# Reading a minibinder's interface with ribosomal protein uS8

The target is small ribosomal subunit protein uS8 from Chloroflexus aggregans: MSVNDPIGDMLTRIRNACMARHTTVTMPASKMKIAIADILKREGFIRDYTVIDDGKPYKTISITLKYMPDRRPAITGLRRVSKPGLRVYTKRADIPRVRGGLGLSILSTPKGVLADHEAWRARVGGEVLCYVW

The starting binder, a 65-residue miniprotein: MDELVTKEEMIELAKEIFAKHPEFKYYLPQLVKRIKILMEYKPKIKRSEAIALIEQFLNDPKALQ

Computed backbone of the complex, before any changes:
């Protein structure tokens, strides 16, 4: 499959799985997707993720979605920001504050893929990959 | 007066507001985590602003679309 925006595809798969109330969602792994999943786990939006290397030509990432006891997903929103046809960059001072700061921005920075507060603390800006809330 | 709040005061505001909205009780721990993060890089939050942010969290349950 020719995926022009692998991050956009990842977010769409997660959104669809949450809407369907699936326990897990899988997709081809990449370093970028693993980094995003790790932030989602650290920030409490997913329960866990694993990377499956079963000897095939590509690895799979399996994300265990997080639901509250009332069955609502922990993730209430996802938005792809920087796209292949329209990249979005920000300086440290201008890092977007999703939901006034109660939501999450994920950035690709010279210091790695970081959550908004991690990038701010590290004094770097970067490419704004997505918003999560 | 619209005074600045501490991290601890904002957490208590969140608990008070959530007590009025028990349907969202399961989201309080995540909100507390985000409050702690927010106060790390925006430590000067007015009480009225803190209340508005917490109430916005409650009033946008369908943002997943």
């Amino acid at each position: 499959m020719s995926v022009n925006d692998p991050i956009g595809d990842m977010l769409t798969r997660i959104r669809n799985a949450c809407m369907a109330r699936h326990t897990t969602v899988t997709m081809p792994a990449s370093k970028m997707k693993i980094a995003i999943a790790d932030i989602l786990k650290r920030e409490g939006f997913i329960r866990d993720y694993t990377v499956i290397d079963d000897g095939k030509p590509y690895k799979t990432i399996s994300i265990t979605l997080k639901y509250m006891p009332d069955r609502r997903p922990a993730i209430t929103g996802l938005r792809r920001v920087s796209k292949p046809g329209l990249r979005v960059y920000t300086k440290r001072a201008d890092i977007p504050r999703v939901r006034g700061g109660l939501g999450l921005s994920i950035l690709s920075t010279p210091k790695g893929v970081l959550a908004d507060h991690e990038a701010w603390r590290a004094r770097v800006g970067g490419e704004v990959l997505c918003y999560v809330w | 007066m619209d005074e600045l709040v501490t991290k601890e005061e904002m957490i208590e505001l969140a608990k008070e507001i959530f007590a009025k909205h028990p349907e969202f009780k399961y989201y309080l721990p995540q909100l507390v985590k985000r409050i702690k993060i927010l106060m790390e890089y925006k430590p000067k939050i007015k009480r009225s602003e803190a209340i508005a942010l917490i109430e916005q969290f409650l009033n946008d349950p369908k943002a997943l679309q």

The target site combines helix residues such as Glu43, His117 and Trp120, strand residues such as Thr76, and loops that include Met68 to Ile75 and Arg99 to Gly103. All structures and binding effects here are computed estimates that experiments would have to confirm.

Each variant is compared with the parent sequence, meaning the best design so far. Mutations are always in the binder.

## 1. Tyr41Arg

Q: Tyr41 sits in helix 2 of the starting binder, which has no reliable modelled placement on the target. Would Tyr41Arg likely compromise its hold?

A: Unlikely; the hold is predicted to tighten. Arg41 lies against target Trp120, perhaps because its flat, charged tip suits an aromatic ring. This becomes the parent sequence.

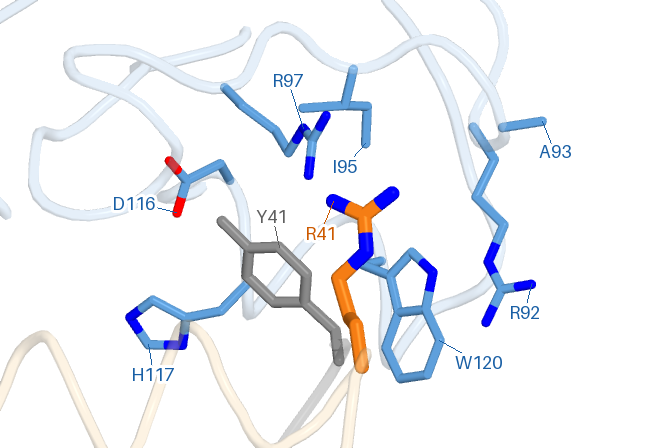
Tyr41Arg near target Ile95, Arg97, His117 and Trp120, with the old side chain gray, the new one orange and target residues blue. Only one of the repeated predictions is pictured each time, with dashes for its possible hydrogen bonds; the discussion ignores those that don't recur across predictions.

## 2. Asp60Glu

Q: Asp60, in helix 3, touches target Thr76 and forms a salt bridge with Arg99. Weaker or stronger with Asp60Glu?

A: Neither, by prediction. Glu60 keeps both contacts and reaches target Trp133, adding packing and a hydrogen bond. The retained charge may matter more than the extra reach. Asp60 stays.

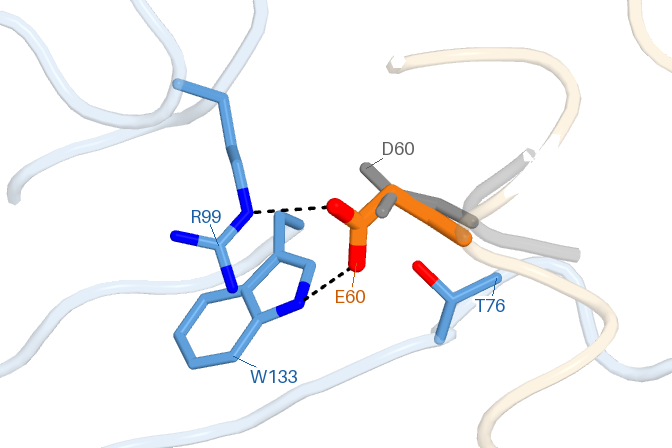
Asp60Glu with target Thr76, Arg99 and Trp133.

## 3. Glu40Ser

Q: Glu40, in helix 2, rests against target Arg121 in a salt bridge. Could you say whether Glu40Ser is favourable for binding?

A: It is predicted to be unfavourable, and the binder's placement becomes uncertain. Serine is short and neutral, so it presumably cannot replace the charge pair. Glu40 stays.

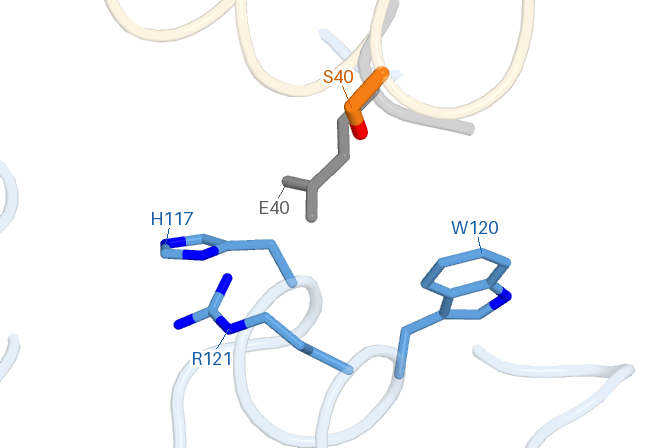
Glu40Ser with target His117, Trp120 and Arg121.

## 4. Ile37Val, Pro61Leu and Leu64Phe

Q: Ile37 in helix 2 touches target His117, Pro61 in helix 3 touches Thr76, and Leu64 in the tail touches Pro73 and Thr76. True or false: Ile37Val, Pro61Leu and Leu64Phe together would favor binding.

A: True, and the predicted gain is large. Val37 still meets target His117, Leu61 only grazes Arg72 and Thr76, and Phe64 adds Met19 to its predecessor's partners. Elsewhere, binder Gln30 gains target Met68. Binder Tyr27 and Arg34 gain hydrogen bonds to the backbones of target Arg72 and Glu43 respectively, though Arg34 loses a salt bridge to Asp116.

The phenyl ring may fill a nonpolar patch better, but no single mutation can take the credit. All three enter the parent sequence.

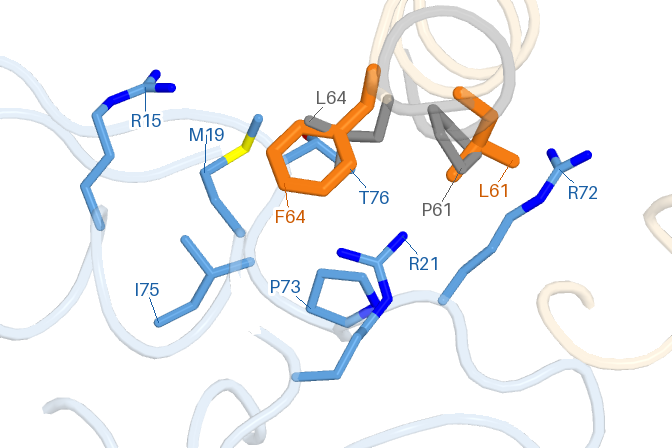
Leu64Phe and Pro61Leu with target Met19, Arg72, Pro73 and Thr76.

## 5. Phe57Trp

Q: Phe57, in helix 3, just brushes target Leu102. Would Phe57Trp likely compromise the hold?

A: Yes, the modelled hold weakens. Trp57 makes fuller contact with target Leu102, so the contacts do not explain the loss. Phe57 is kept.

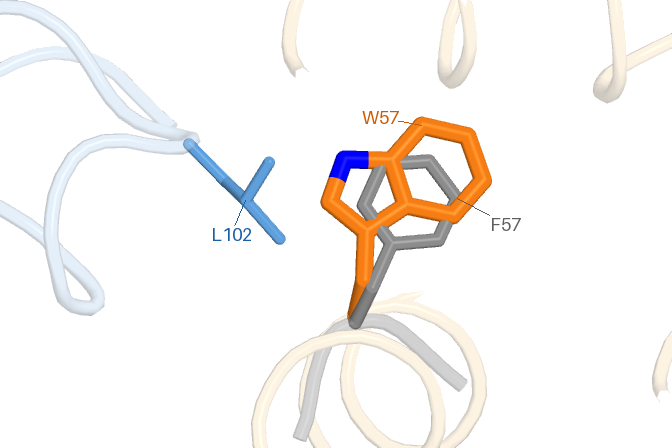
Phe57Trp with target Leu102.

## 6. Arg34Asn

Q: Arg34, in helix 2, forms a salt bridge with target Glu43, hydrogen-bonds to the backbones of Glu43, Leu102 and Gly103, and lies against Phe45 and Leu102. Weaker or stronger with Arg34Asn?

A: Much weaker in the prediction, with no dependable placement left. Asparagine probably lacks the length, charge and hydrogen-bond donors to tie these parts of the target together. Arg34 stays.

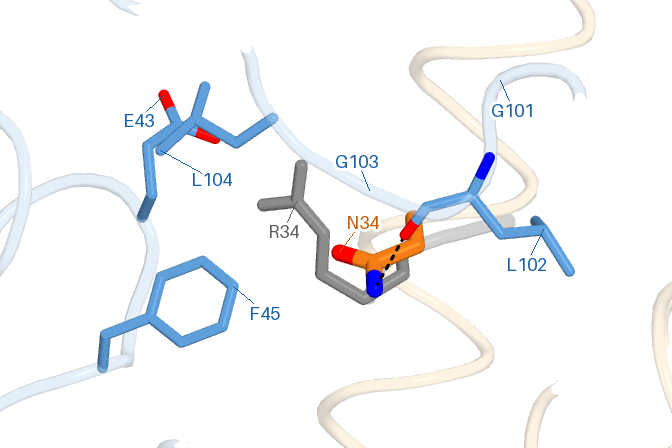
Arg34Asn with target Glu43, Phe45, Leu102 and Gly103.

## 7. Asp60Ala, Phe64Trp and Gln65Met

Q: Asp60 pairs with target Arg99 and touches Trp133, Phe64 covers Met19, Pro73 and Thr76, and terminal Gln65 skims Met19 and Arg21. Are Asp60Ala, Phe64Trp and Gln65Met a favourable set?

A: No, they are predicted to be very unfavourable, and the model cannot place the binder with confidence. Removing the acid or crowding the ring's patch could be responsible, but the effects cannot be separated. None is kept.

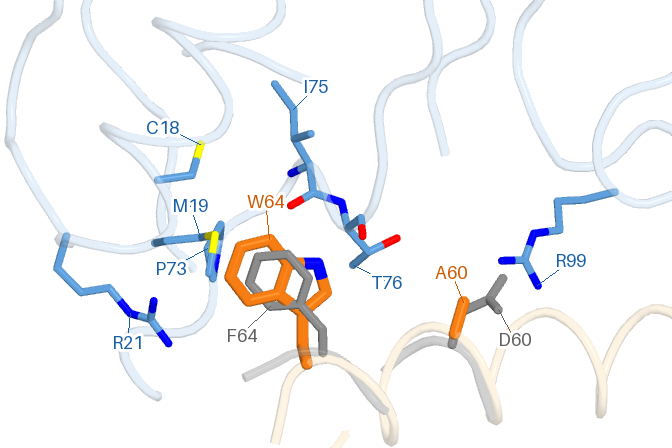
Phe64Trp and Asp60Ala with target Met19, Pro73, Thr76 and Arg99.

## 8. Lys33Glu, Leu38Asn and Phe64Tyr

Q: In helix 2, Lys33 lies against target Glu43 and Gly44, and Leu38 against Gly101 and Leu102. Phe64 covers target Met19, Pro73 and Thr76. True or false: Lys33Glu, Leu38Asn and Phe64Tyr would favor binding.

A: False; they strongly disfavor predicted binding, leaving no trustworthy placement. An acid beside target Glu43 and polar groups at two nonpolar contacts are all plausible causes. The parent sequence stands.

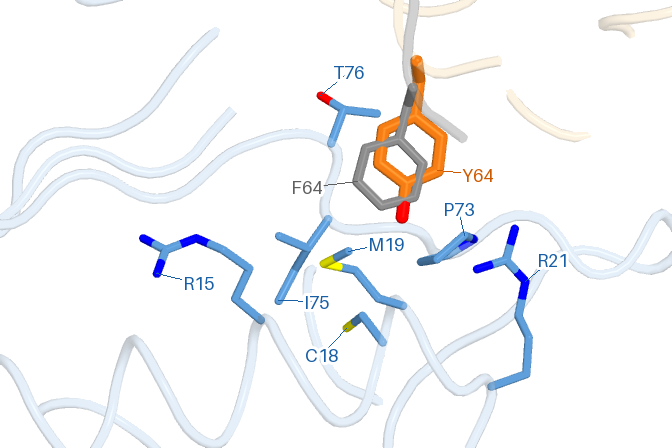
Phe64Tyr with target Cys18, Met19, Pro73 and Thr76.

## 9. Lys33Arg

Q: Lys33 borders target Glu43 and Gly44. Would Lys33Arg, which keeps the positive charge, likely compromise the hold?

A: Yes, the hold is expected to loosen. Arg33 sits near the like charge of target Lys66. Binder Tyr27 loses its hydrogen bond to the target's Arg72 backbone, while binder Arg34 loses its bond to the Glu43 backbone and its contact with Phe45. Repulsion and added bulk may shift the helix. Lys33 stays.

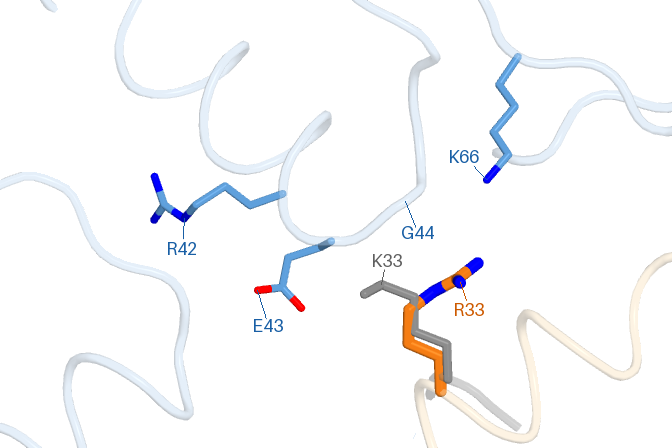
Lys33Arg with target Glu43, Gly44 and Lys66.

## 10. Tyr27Glu

Q: Tyr27, early in helix 2, touches target Met68, Arg72 and Pro73, and hydrogen-bonds to the backbones of the latter two. Weaker or stronger with Tyr27Glu?

A: Stronger, as computed. Glu27 still touches target Met68 and Arg72, but gives up the hydrogen bonds and sits near negative Asp70. These contacts do not account for the gain, though a smaller side chain may fit the loop more easily. Glu27 joins the parent sequence.

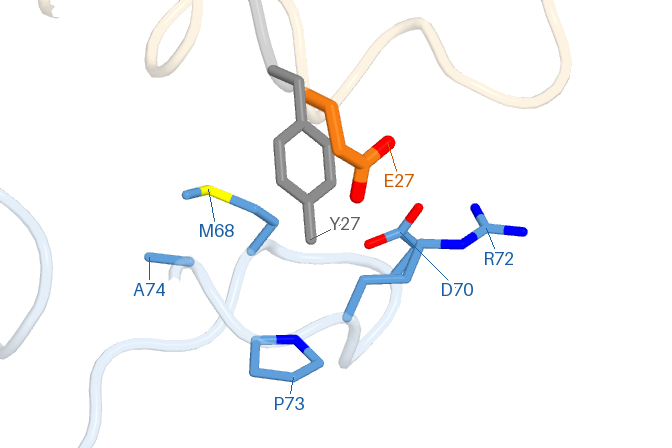
Tyr27Glu with target Met68, Asp70, Arg72 and Pro73.

## 11. Glu27Trp, Arg41Glu and Gln56Leu

Q: Glu27 touches target Met68 and Arg72. Arg41 now hydrogen-bonds to the backbone of target Ile95 and lies against Arg97 and Trp120, while Gln56 in helix 3 touches Arg99. Would you call Glu27Trp, Arg41Glu and Gln56Leu favourable?

A: No, the prediction is strongly unfavourable. Trp27 spreads across the target loop and hydrogen-bonds to Asp70, and Leu56 still touches Arg99, but Glu41 keeps only Trp120. Binder Tyr26 and Gln30 lose target Asp70 and Met68 respectively. Losing the arginine is a likely contributor, though it is not isolated here. All three are dropped.

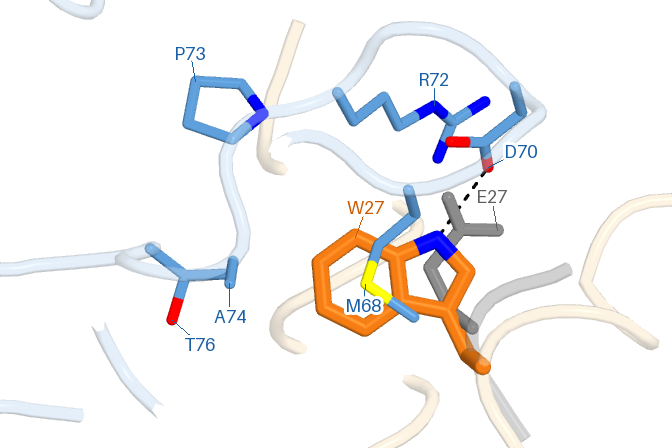
Glu27Trp with target Met68, Asp70, Arg72, Pro73 and Ala74.

## 12. Glu27Asn, Arg34Gln and Arg41Val

Q: Glu27 meets target Met68 and Arg72, Arg34 links Glu43 to Leu102 and Gly103, and Arg41 spans Ile95, Arg97 and Trp120. True or false: Glu27Asn, Arg34Gln and Arg41Val would favor binding.

A: False; predicted binding falls sharply. Asn27 hardly reaches its partners, and Gln34 keeps only target Leu102. Val41 touches target Ile95, Pro96, His117 and Trp120 but makes no hydrogen bond. Binder Gln30 shifts its backbone partner from target Gly44 to Glu43, and binder Glu40 loses a hydrogen bond to His117. The loss of both arginines' polar contacts probably matters, although the blame cannot be divided. Nothing is carried forward.

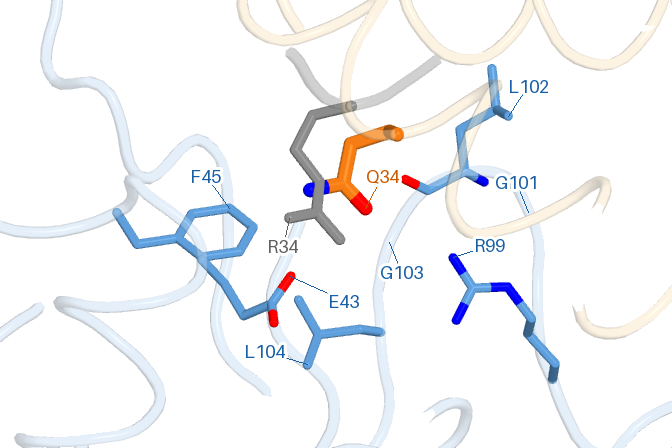
Arg34Gln with target Glu43, Phe45, Leu102 and Gly103.

## 13. Leu53Ile

Q: Leu53, in helix 3, rests on target Gly100 and Leu102. Would Leu53Ile likely compromise the hold?

A: Yes, a weaker hold is predicted. Ile53 keeps both partners, and binder Phe57 gains contact with target Leu102, so the contacts offer no explanation. Branching nearer the backbone may suit this helix less well. Leu53 stays.

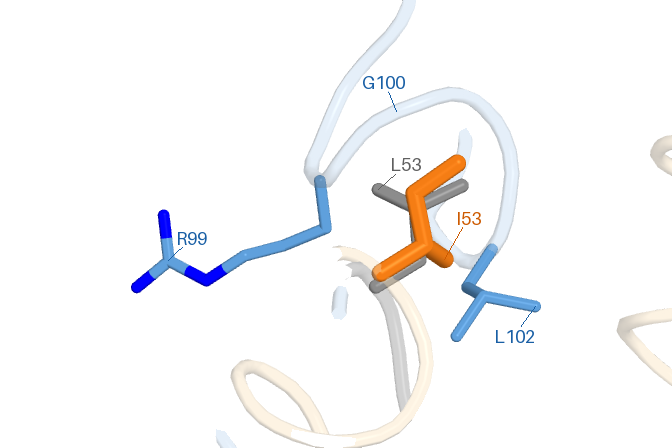
Leu53Ile with target Gly100 and Leu102.

## 14. Glu27His

Q: Glu27 touches target Met68 and Arg72, close to the like charge of Asp70. Weaker or stronger with Glu27His?

A: Stronger in the model. His27 touches all three and hydrogen-bonds to target Asp70, while binder Phe64 picks up target Cys18 and Met19. Replacing repulsion with a hydrogen bond probably helps, although Trp27 also makes such a bond in a combination that fares badly. His27 enters the parent sequence.

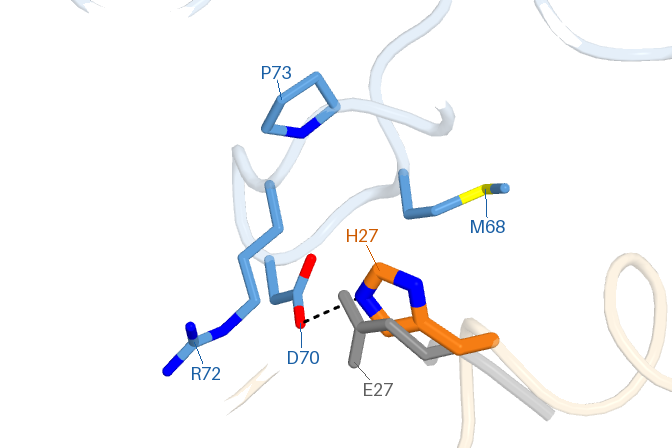
Glu27His with target Met68, Asp70 and Arg72.

## 15. Glu23Arg

Q: Glu23, in the loop before helix 2, has only glancing contact with target Asp70. Is Glu23Arg a favourable change?

A: It is predicted to be neutral. Arg23 also only grazes target Asp70, so the position is probably too peripheral for its charge to matter. Glu23 stays.

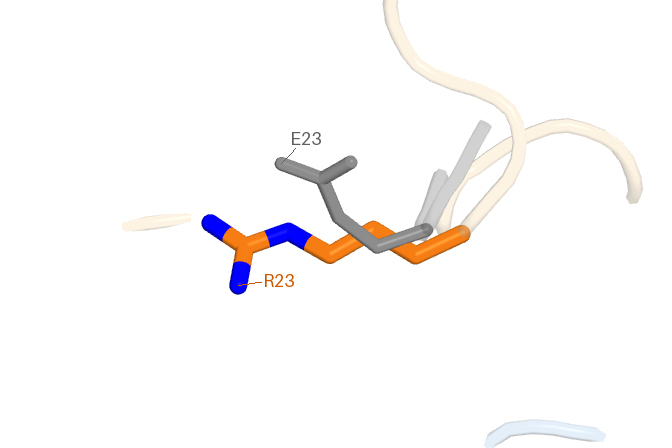
Glu23Arg, with no target residue close enough to be drawn.

## 16. Arg41Lys

Q: Arg41 hydrogen-bonds to the backbone of target Ile95 and touches Ile95, His117, Trp120 and the similarly charged Arg97. True or false: Arg41Lys would favor binding.

A: False; the predicted loss is large. Lys41 retains only target Trp120, and binder Lys42 comes near the positive charge of target Arg97. Charge alone seems insufficient, which points to arginine's reach and flat, hydrogen-bonding guanidinium group. Arg41 stays.

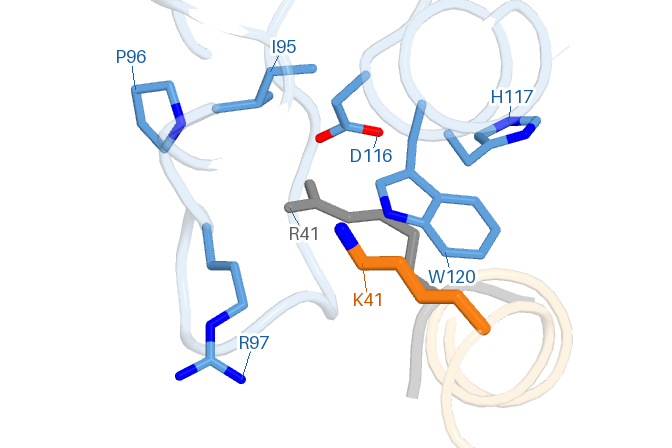
Arg41Lys with target Ile95, Arg97, His117 and Trp120.

## 17. Gln56Tyr

Q: Gln56, in helix 3, lies against target Arg99. Would Gln56Tyr likely compromise the hold?

A: Yes, the computed hold weakens. Tyr56 touches the same target residue, leaving the cause unclear. Gln56 stays.

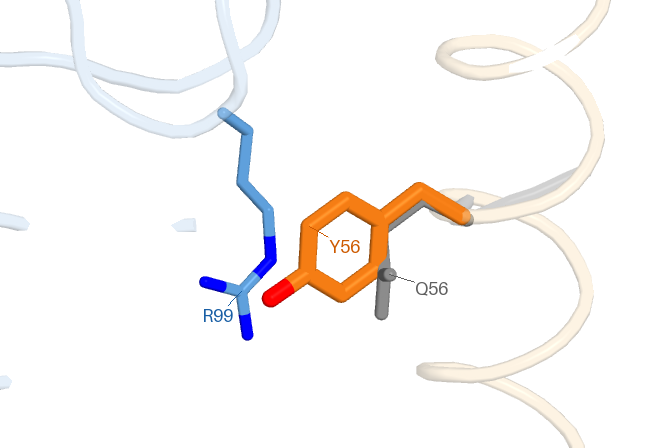
Gln56Tyr with target Arg99.

## What this target wants from a binder

The best design is variant 14, which carries Tyr27His, Ile37Val, Tyr41Arg, Pro61Leu and Leu64Phe. It has a confidently modelled interface and is predicted to bind far better than the start.

Its sequence: MDELVTKEEMIELAKEIFAKHPEFKYHLPQLVKRIKVLMERKPKIKRSEAIALIEQFLNDLKAFQ

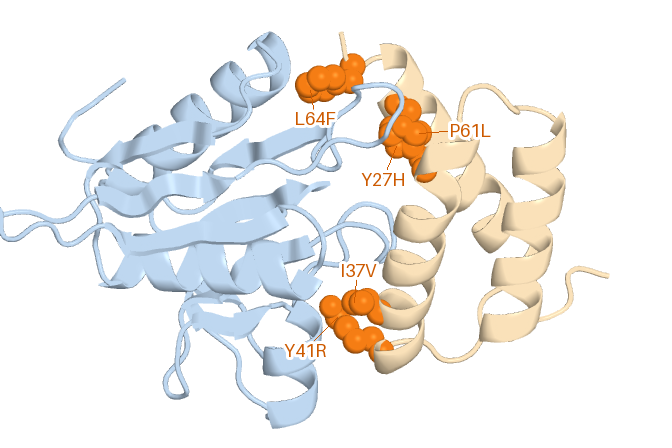
The final complex, with the target pale blue, the binder pale orange and side chains that differ from the start as orange spheres.

The predictions favor two arginines on binder helix 2. Arg34 pairs with target Glu43 and bonds to nearby backbone, while Arg41 reaches the target's Ile95 backbone and lies against Trp120. Binder position 27 does best with histidine, a compact hydrogen-bonding partner for target Asp70, and position 33 prefers lysine to arginine. Acids at binder positions 40 and 60 meet target Arg121 and Arg99, with aspartate and glutamate about equal at 60.

Nonpolar contacts complete the modelled interface. Binder Leu31, Leu38 and Leu53 gather around target Leu102, and binder Phe64 covers target Cys18, Met19, Pro73 and Thr76, although position 64 is only ever changed alongside others.

The predictions argue against replacing either arginine, even with lysine at 41, and against serine at 40, isoleucine at 53, tyrosine at 56 or tryptophan at 57. On this surface they favor a precise fit, and extra bulk or extra contact does not guarantee one.